Researcher: A tryptophan sits in a helix at this site, with a methionine beside it and a loop just beyond. The target is a site-specific integrase from Anaerotignum sp., possibly a single domain of it, and the binder is a nanobody of 125 residues.

The target sequence is: MKEIRLTAESINTFLQKKTEDGNKPETITEYRRILLALRKWMLPDTALQKETLQQWKIYMQSEGILAVRTINRRLTAVNQFLDFAGERNWQVSCIRLEEKQF

The starting nanobody is: QVQLQESGGGLVQAGGSLRLSCAASGRTASILTTGWFRKAPGKEREFVAAINRYINREYYADSVKGRFAFSRDNAKNTVYLQMNSLKPEDTAVYYCVAVKRPPDDLYDPSDYDYWGQGTQVTVSS

Modelled complex:
Amino acid sequence: MKEIRLTAESINTFLQKKTEDGNKPETITEYRRILLALRKWMLPDTALQKETLQQWKIYMQSEGILAVRTINRRLTAVNQFLDFAGERNWQVSCIRLEEKQF
Amino acid sequence: QVQLQESGGGLVQAGGSLRLSCAASGRTASILTTGWFRKAPGKEREFVAAINRYINREYYADSVKGRFAFSRDNAKNTVYLQMNSLKPEDTAVYYCVAVKRPPDDLYDPSDYDYWGQGTQVTVSS
């Protein structure tokens, strides 16, 4: 059974793939920050679970500090990591925007 | 905007059990980590246990592993610490703690923003 952990090694391997796919350095830096924020939130555990991203989504909404666009950017980044890691069933849909900003 | 109130302390003989309670009130929805520290006479506050309430992941100090366990009553917004096989060295004032942000160090009291008043646990030999 495959175990998926957010470690320095797994994050770096994912980011190397994203670099090879042509993403700009600023995007890579943002992906790293997002994955490290999730890892810190999961402490003391580093192992992802089926429910991890959904629970993080609920937490970020409950905290009420981040804008919806920021939460969705974080969810998108982790969904890409989960796709890379082979667990699309653990992905979580973004929050639906009811009003456009601007 | 979080208040924590402990209860359930007391005097017990070695080998006995107690269950501590921590009732949280106020703006509790975004509490990420709740836990327990203890202060024995002549010692610094020491980490006992913590739980990440969103993923239900529990972490215990080595000295209490296998003897202490968390449980929760979400309807009462209360966390419990079941303490079994108590030893005289468990004698301390026990503090419920909480924080809304990820702690940098689970063992560091300064990473926890909210503290209860403490409840005395005394284990006689």

How do the two meet?

Modeller: All structures and outcomes here come from a structure prediction model, and none has been tested experimentally. Numbering runs sequentially along each chain, with no antibody scheme. The tryptophan is the target's W41, which is contacted by the binder's L32 in CDR1, N52, Y54 and I55 in CDR2, and P102 in CDR3. Both chains have a Y59, so I specify which. Each round is compared with the template, the best design so far.

Researcher: The first round changes R to L at position 53, in CDR2. What happens?

Modeller: The mutation is predicted to weaken binding. The binder's R53 has no persistent contact with the target, yet with leucine the model cannot place the nanobody confidently. The contacts don't explain this, and the template stays.

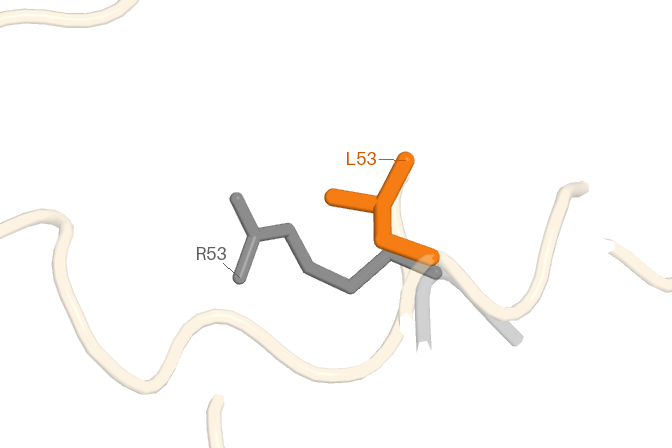
The binder's R53 changed to L, with no target residue near enough to draw; close-ups show the old side chain in gray, the new in orange and target residues in blue. Throughout, dashed lines are the polar contacts of just the one model drawn; the description keeps to bonds found in a majority of the models.

Researcher: What about Y to V at position 59 together with P to T at position 102?

Modeller: The predicted effect is negative. In the template, the binder's Y59 in CDR2 rests against the target's P44, and P102 lies against the target's K40 and W41. The variant has no reliable pose. Valine has less reach than tyrosine and threonine lacks proline's rigid ring, so either mutation could be responsible.

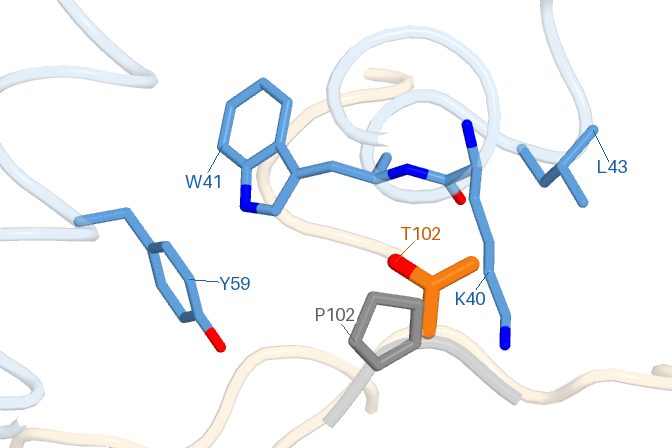
The binder's P102 changed to T, overlaid on the template's pose, with target K40, W41, L43 and Y59.

Researcher: And D to E at position 104, in CDR3?

Modeller: Predicted affinity is lower. The binder's D104 forms a salt bridge with the target's K40, and with glutamate the docking becomes uncertain. The charge is the same, so I infer that the longer, more flexible side chain suits this spot less well.

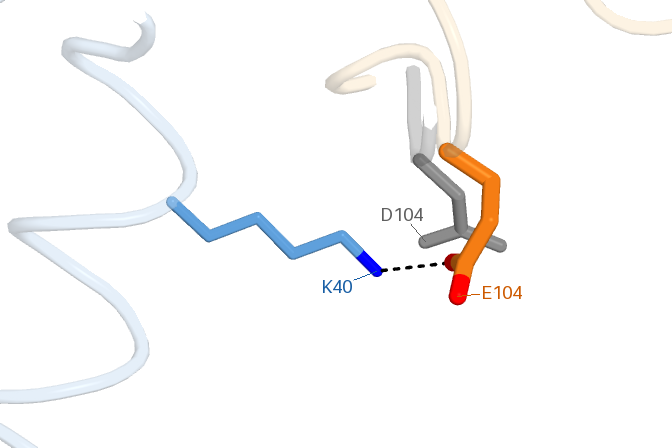
The binder's D104 changed to E, beside target K40.

Researcher: How does A to E at position 29 fare with P to W at position 102?

Modeller: The pair is disfavored by the calculation. The binder's A29 in CDR1 only grazes the target's S62, while P102 sits against K40 and W41. No dependable pose emerges. Tryptophan may be too bulky for the proline's place, but the new charge at 29 cannot be ruled out as the cause.

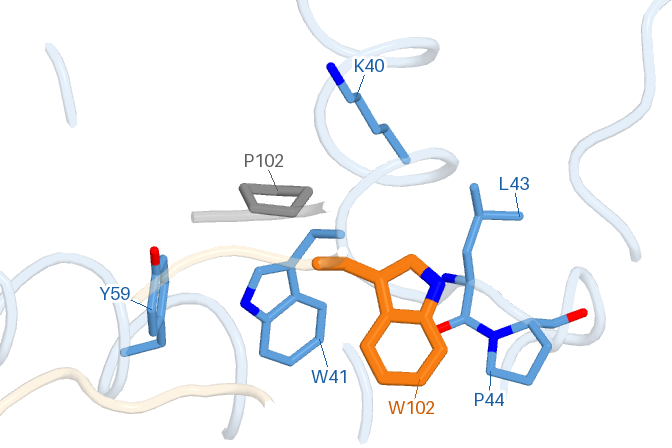
The binder's P102 changed to W, superimposed on the template's pose, with target K40, W41, L43, P44 and Y59.

Researcher: What does I to L at position 55 do?

Modeller: It is predicted to strengthen binding greatly. The binder's I55 lies against the target's W41 and M42, and leucine keeps those contacts while also reaching T52. Both residues are nonpolar and equal in size, but leucine branches farther from the backbone, which probably fits this hydrophobic patch better. L55 enters the template.

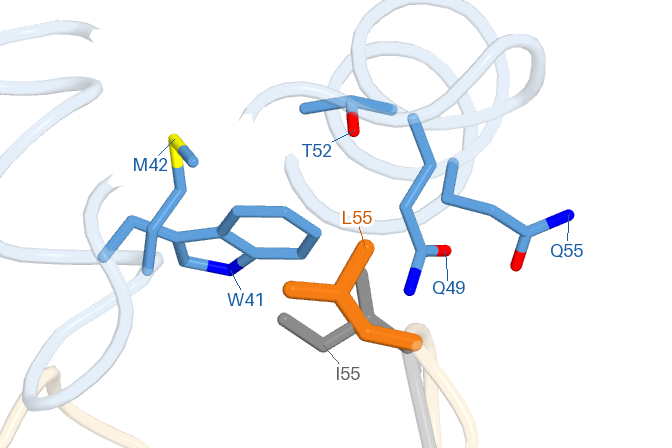
The binder's I55 changed to L, with target W41, M42, Q49, T52 and Q55.

Researcher: Next comes Y to W at position 54 with Y to K at position 107. What is the result?

Modeller: Together they are predicted to be deleterious. The binder's Y54 nestles against the target's W41, Q55, I58 and Y59, and tryptophan keeps these contacts except for Q55. Position 107 in CDR3 has no lasting contact as either tyrosine or lysine. Losing Q55 is a plausible cause, though an indirect effect of the lysine is also possible.

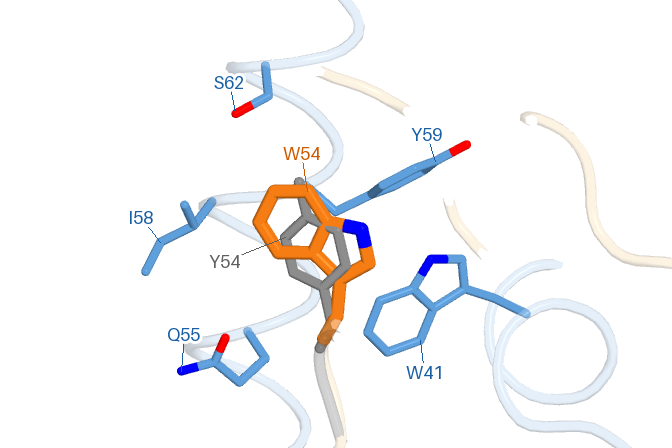
The binder's Y54 changed to W, with target W41, Q55, I58, Y59 and S62.

Researcher: And A to S at position 29 with L to I at position 106?

Modeller: Predicted affinity is much higher. The binder's residue 29 brushes the target's S62 before and after, and residue 106 in CDR3 leans on the target's P44 before and after. Isoleucine might sit more snugly against the proline ring, but the contacts show no reason for the gain, and this round cannot divide the credit. The template takes both S29 and I106.

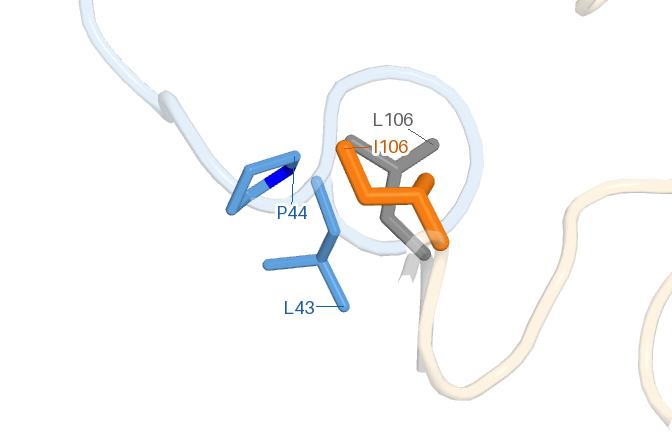
The binder's L106 changed to I, beside target L43 and P44.

Researcher: What comes of Y to T at position 59 plus P to V at position 102?

Modeller: The predicted effect is strongly negative. The template's Y59 covers the target's P44 and its P102 meets K40 and W41, whereas the variant finds no convincing placement. Threonine offers no aromatic face to P44, and valine, though nonpolar, does not constrain the loop as proline does. Their effects cannot be separated.

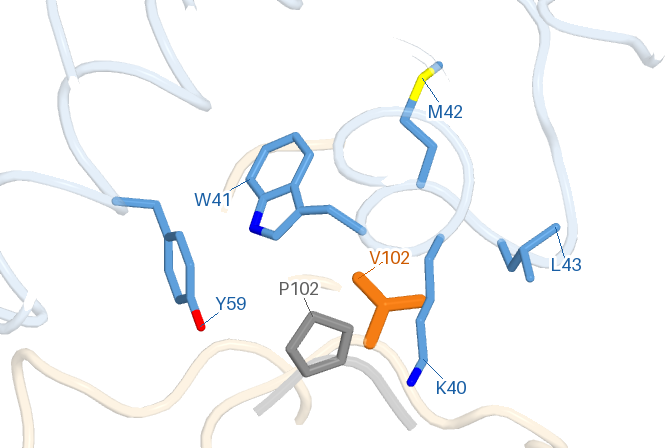
The binder's P102 changed to V, laid over the template's pose, with target K40, W41, M42, L43 and Y59.

Researcher: Take Y to L at position 54 with Y to I at position 59. How does that go?

Modeller: It is heavily disfavored by the calculation. The binder gives up the ring that touches the target's W41, Q55, I58 and Y59, along with the ring over P44, and the pose is no longer trustworthy. Both replacements are hydrophobic, which suggests that at least one of these positions needs tyrosine's shape or its hydroxyl.

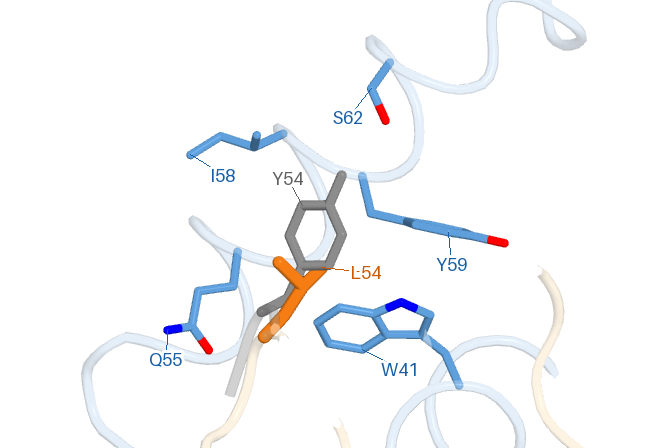
The binder's Y54 changed to L, with target W41, Q55, I58, Y59 and S62.

Researcher: And Y to L at position 54 with Y to E at position 59?

Modeller: This combination is predicted to weaken binding sharply. The same tyrosine contacts are at stake, and again the model cannot settle on a pose. Glutamate would bring a negative charge to the target's P44, near the acidic D45. However, this round and the previous one share L54, so that mutation alone could account for both.

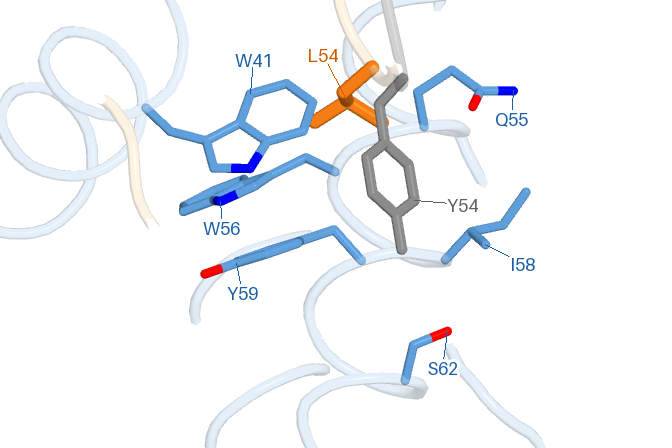
The binder's Y54 changed to L, overlaid on the template's pose, with target W41, Q55, W56, I58, Y59 and S62.

Researcher: What about R to I at position 57, in CDR2?

Modeller: Predicted affinity is far lower. In the current template, the binder's R57 forms a salt bridge with the target's D45, hydrogen bonds to the backbone of D45 and A47, and lies along D45 and Q49. Isoleucine has neither the charge nor the side-chain donors, and the complex becomes uncertain. The arginine appears to anchor the nanobody to this loop.

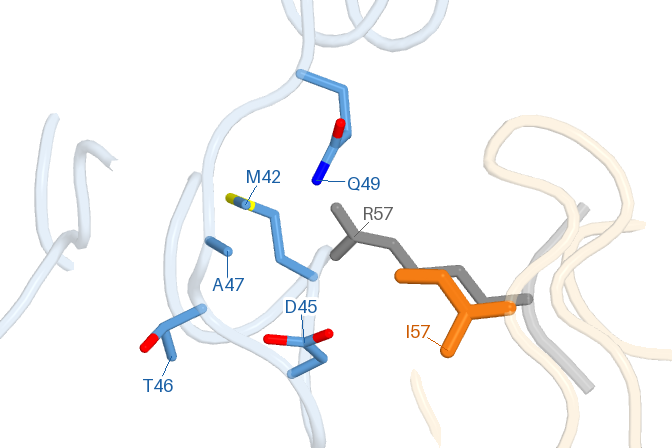
The binder's R57 changed to I, with target M42, D45, T46, A47 and Q49.

Researcher: How does P to D at position 102 fare?

Modeller: It is predicted to be highly deleterious. The binder's proline presses against the target's K40 and W41, and aspartate yields no credible pose, even with that lysine nearby. Since this mutation comes alone, it shows that position 102 matters in its own right. The proline probably supplies both a compact nonpolar surface and a fixed bend in CDR3.

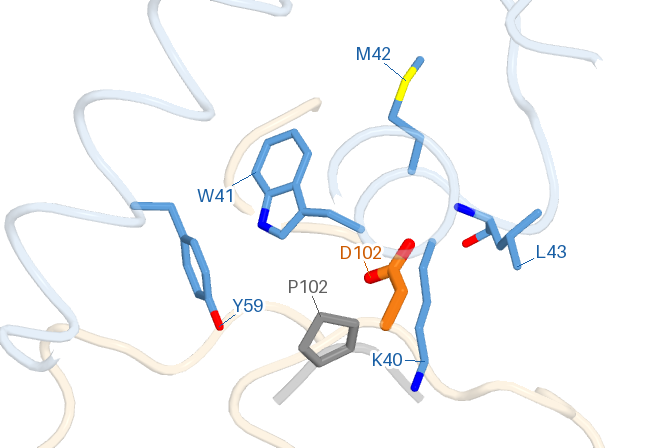
The binder's P102 changed to D, superimposed on the template's pose, with target K40, W41, M42, L43 and Y59.

Researcher: And L to K at position 55 with P to A at position 102?

Modeller: The calculation strongly disfavors them. The binder's L55 normally meets the target's W41, M42 and T52, and P102 meets K40 and W41, but this variant cannot be docked with confidence. Lysine brings charge to a largely nonpolar patch, and alanine removes the proline ring. Either could be enough.

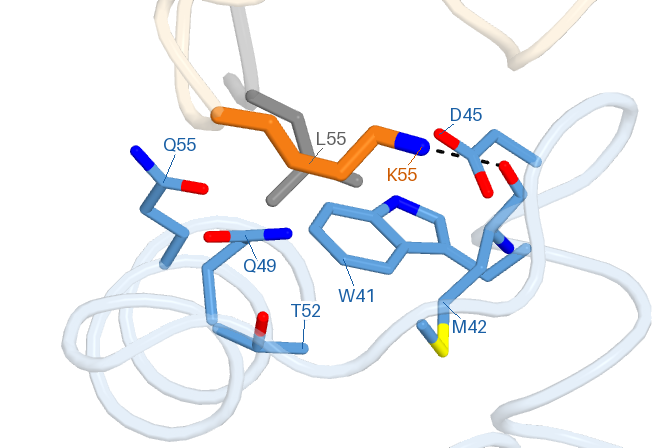
The binder's L55 changed to K, with target W41, M42, D45, Q49, T52 and Q55.

Researcher: What does N to H at position 52 do?

Modeller: The predicted effect is positive. The binder's N52 hydrogen bonds to the backbone of the target's W41 in the starting design, but in the current template it makes only glancing contact. Histidine restores that bond and lays its ring against W41 and M42. The binder's R57 also gains a hydrogen bond to the target's Q49. A ring that can both donate a hydrogen bond and cover nonpolar surface seems to suit this spot, and H52 joins the template.

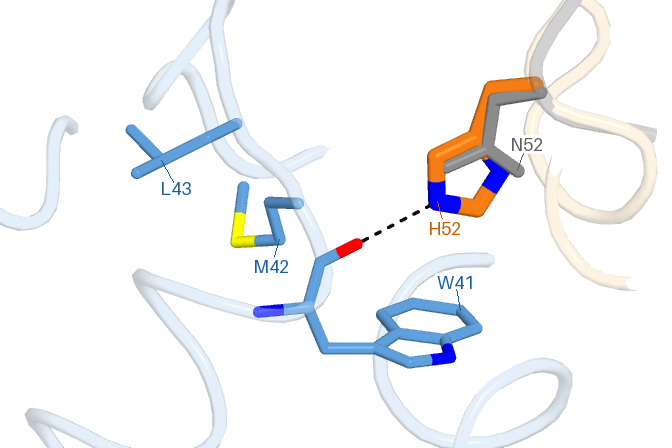
The binder's N52 changed to H, with target W41, M42 and L43.

Researcher: What about L to N at position 55?

Modeller: The mutation is predicted to weaken binding severely. Where leucine fits against the target's W41, M42 and T52, asparagine only skims M42 and Q55. The binder's Y54 gains a backbone hydrogen bond to Q55, but H52 loses its contact with M42, and R57 loses its hydrogen bonds to Q49 and the D45 backbone. Asparagine is close to leucine in shape, so its polarity is the likely problem, with effects that spread along CDR2.

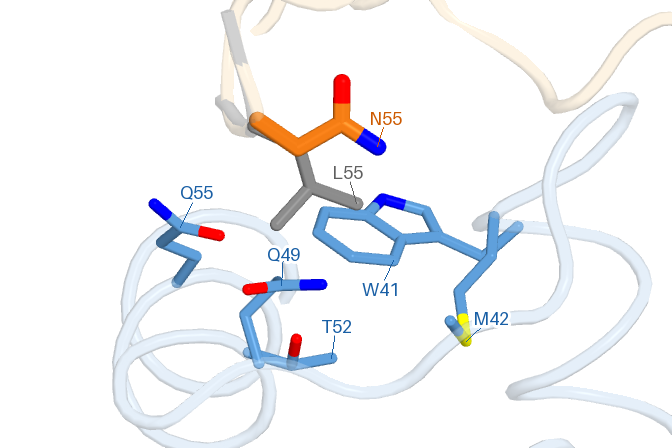
The binder's L55 changed to N, with target W41, M42, Q49, T52 and Q55.

Researcher: And S to A at position 29?

Modeller: That is predicted to be neutral, so the template keeps serine. Either residue makes only light contact with the target's S62. Because undoing the serine changes so little, I infer that I106 supplies most of the gain in round seven, although H52 is now present too.

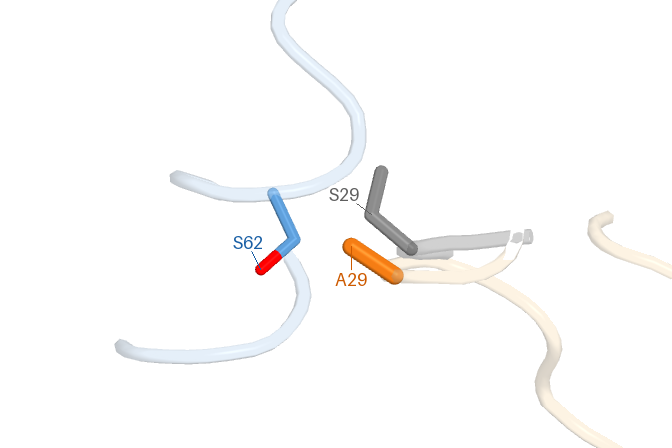
The binder's S29 changed to A, beside target S62.

Researcher: Which design comes out best overall?

Modeller: The template from round fourteen, which carries S29, H52, L55 and I106. Its predicted affinity is far higher than that of the starting nanobody, and its interface is modelled with confidence.

Its sequence is: QVQLQESGGGLVQAGGSLRLSCAASGRTSSILTTGWFRKAPGKEREFVAAIHRYLNREYYADSVKGRFAFSRDNAKNTVYLQMNSLKPEDTAVYYCVAVKRPPDDIYDPSDYDYWGQGTQVTVSS

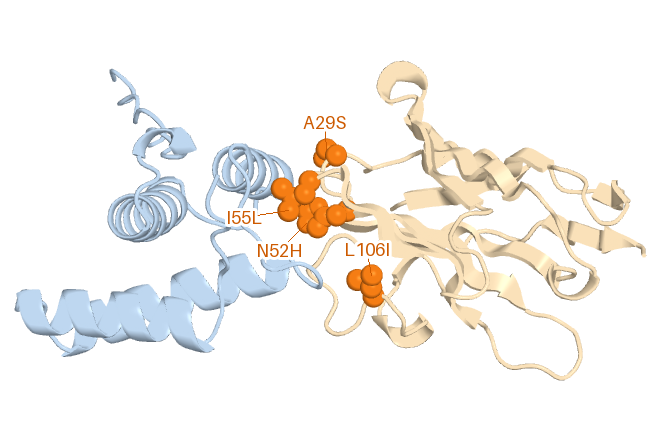
The whole final complex, with the target in pale blue, the binder in pale orange and the side chains that differ from the start as orange spheres.

Researcher: So what does this target want from a binder?

Modeller: The predictions favor a close, mostly nonpolar fit around the target's W41 and M42. On the binder, that means leucine at 55, histidine at 52 with its bond to the target's backbone, and proline at 102. They favor arginine at 57 for the target's D45 loop, aspartate at 104 for K40, and isoleucine at 106 against P44. The binder's tyrosines at 54 and 59 are best kept, though each is only changed alongside another mutation. Its S30, L32 and K100 also contact the target but are never varied, while position 29 accepts serine or alanine.

The calculation argues against polar residues at 55, against replacing P102 or R57, and against lengthening D104. Even the binder's R53, with no lasting contact of its own, is better left as arginine than changed to leucine.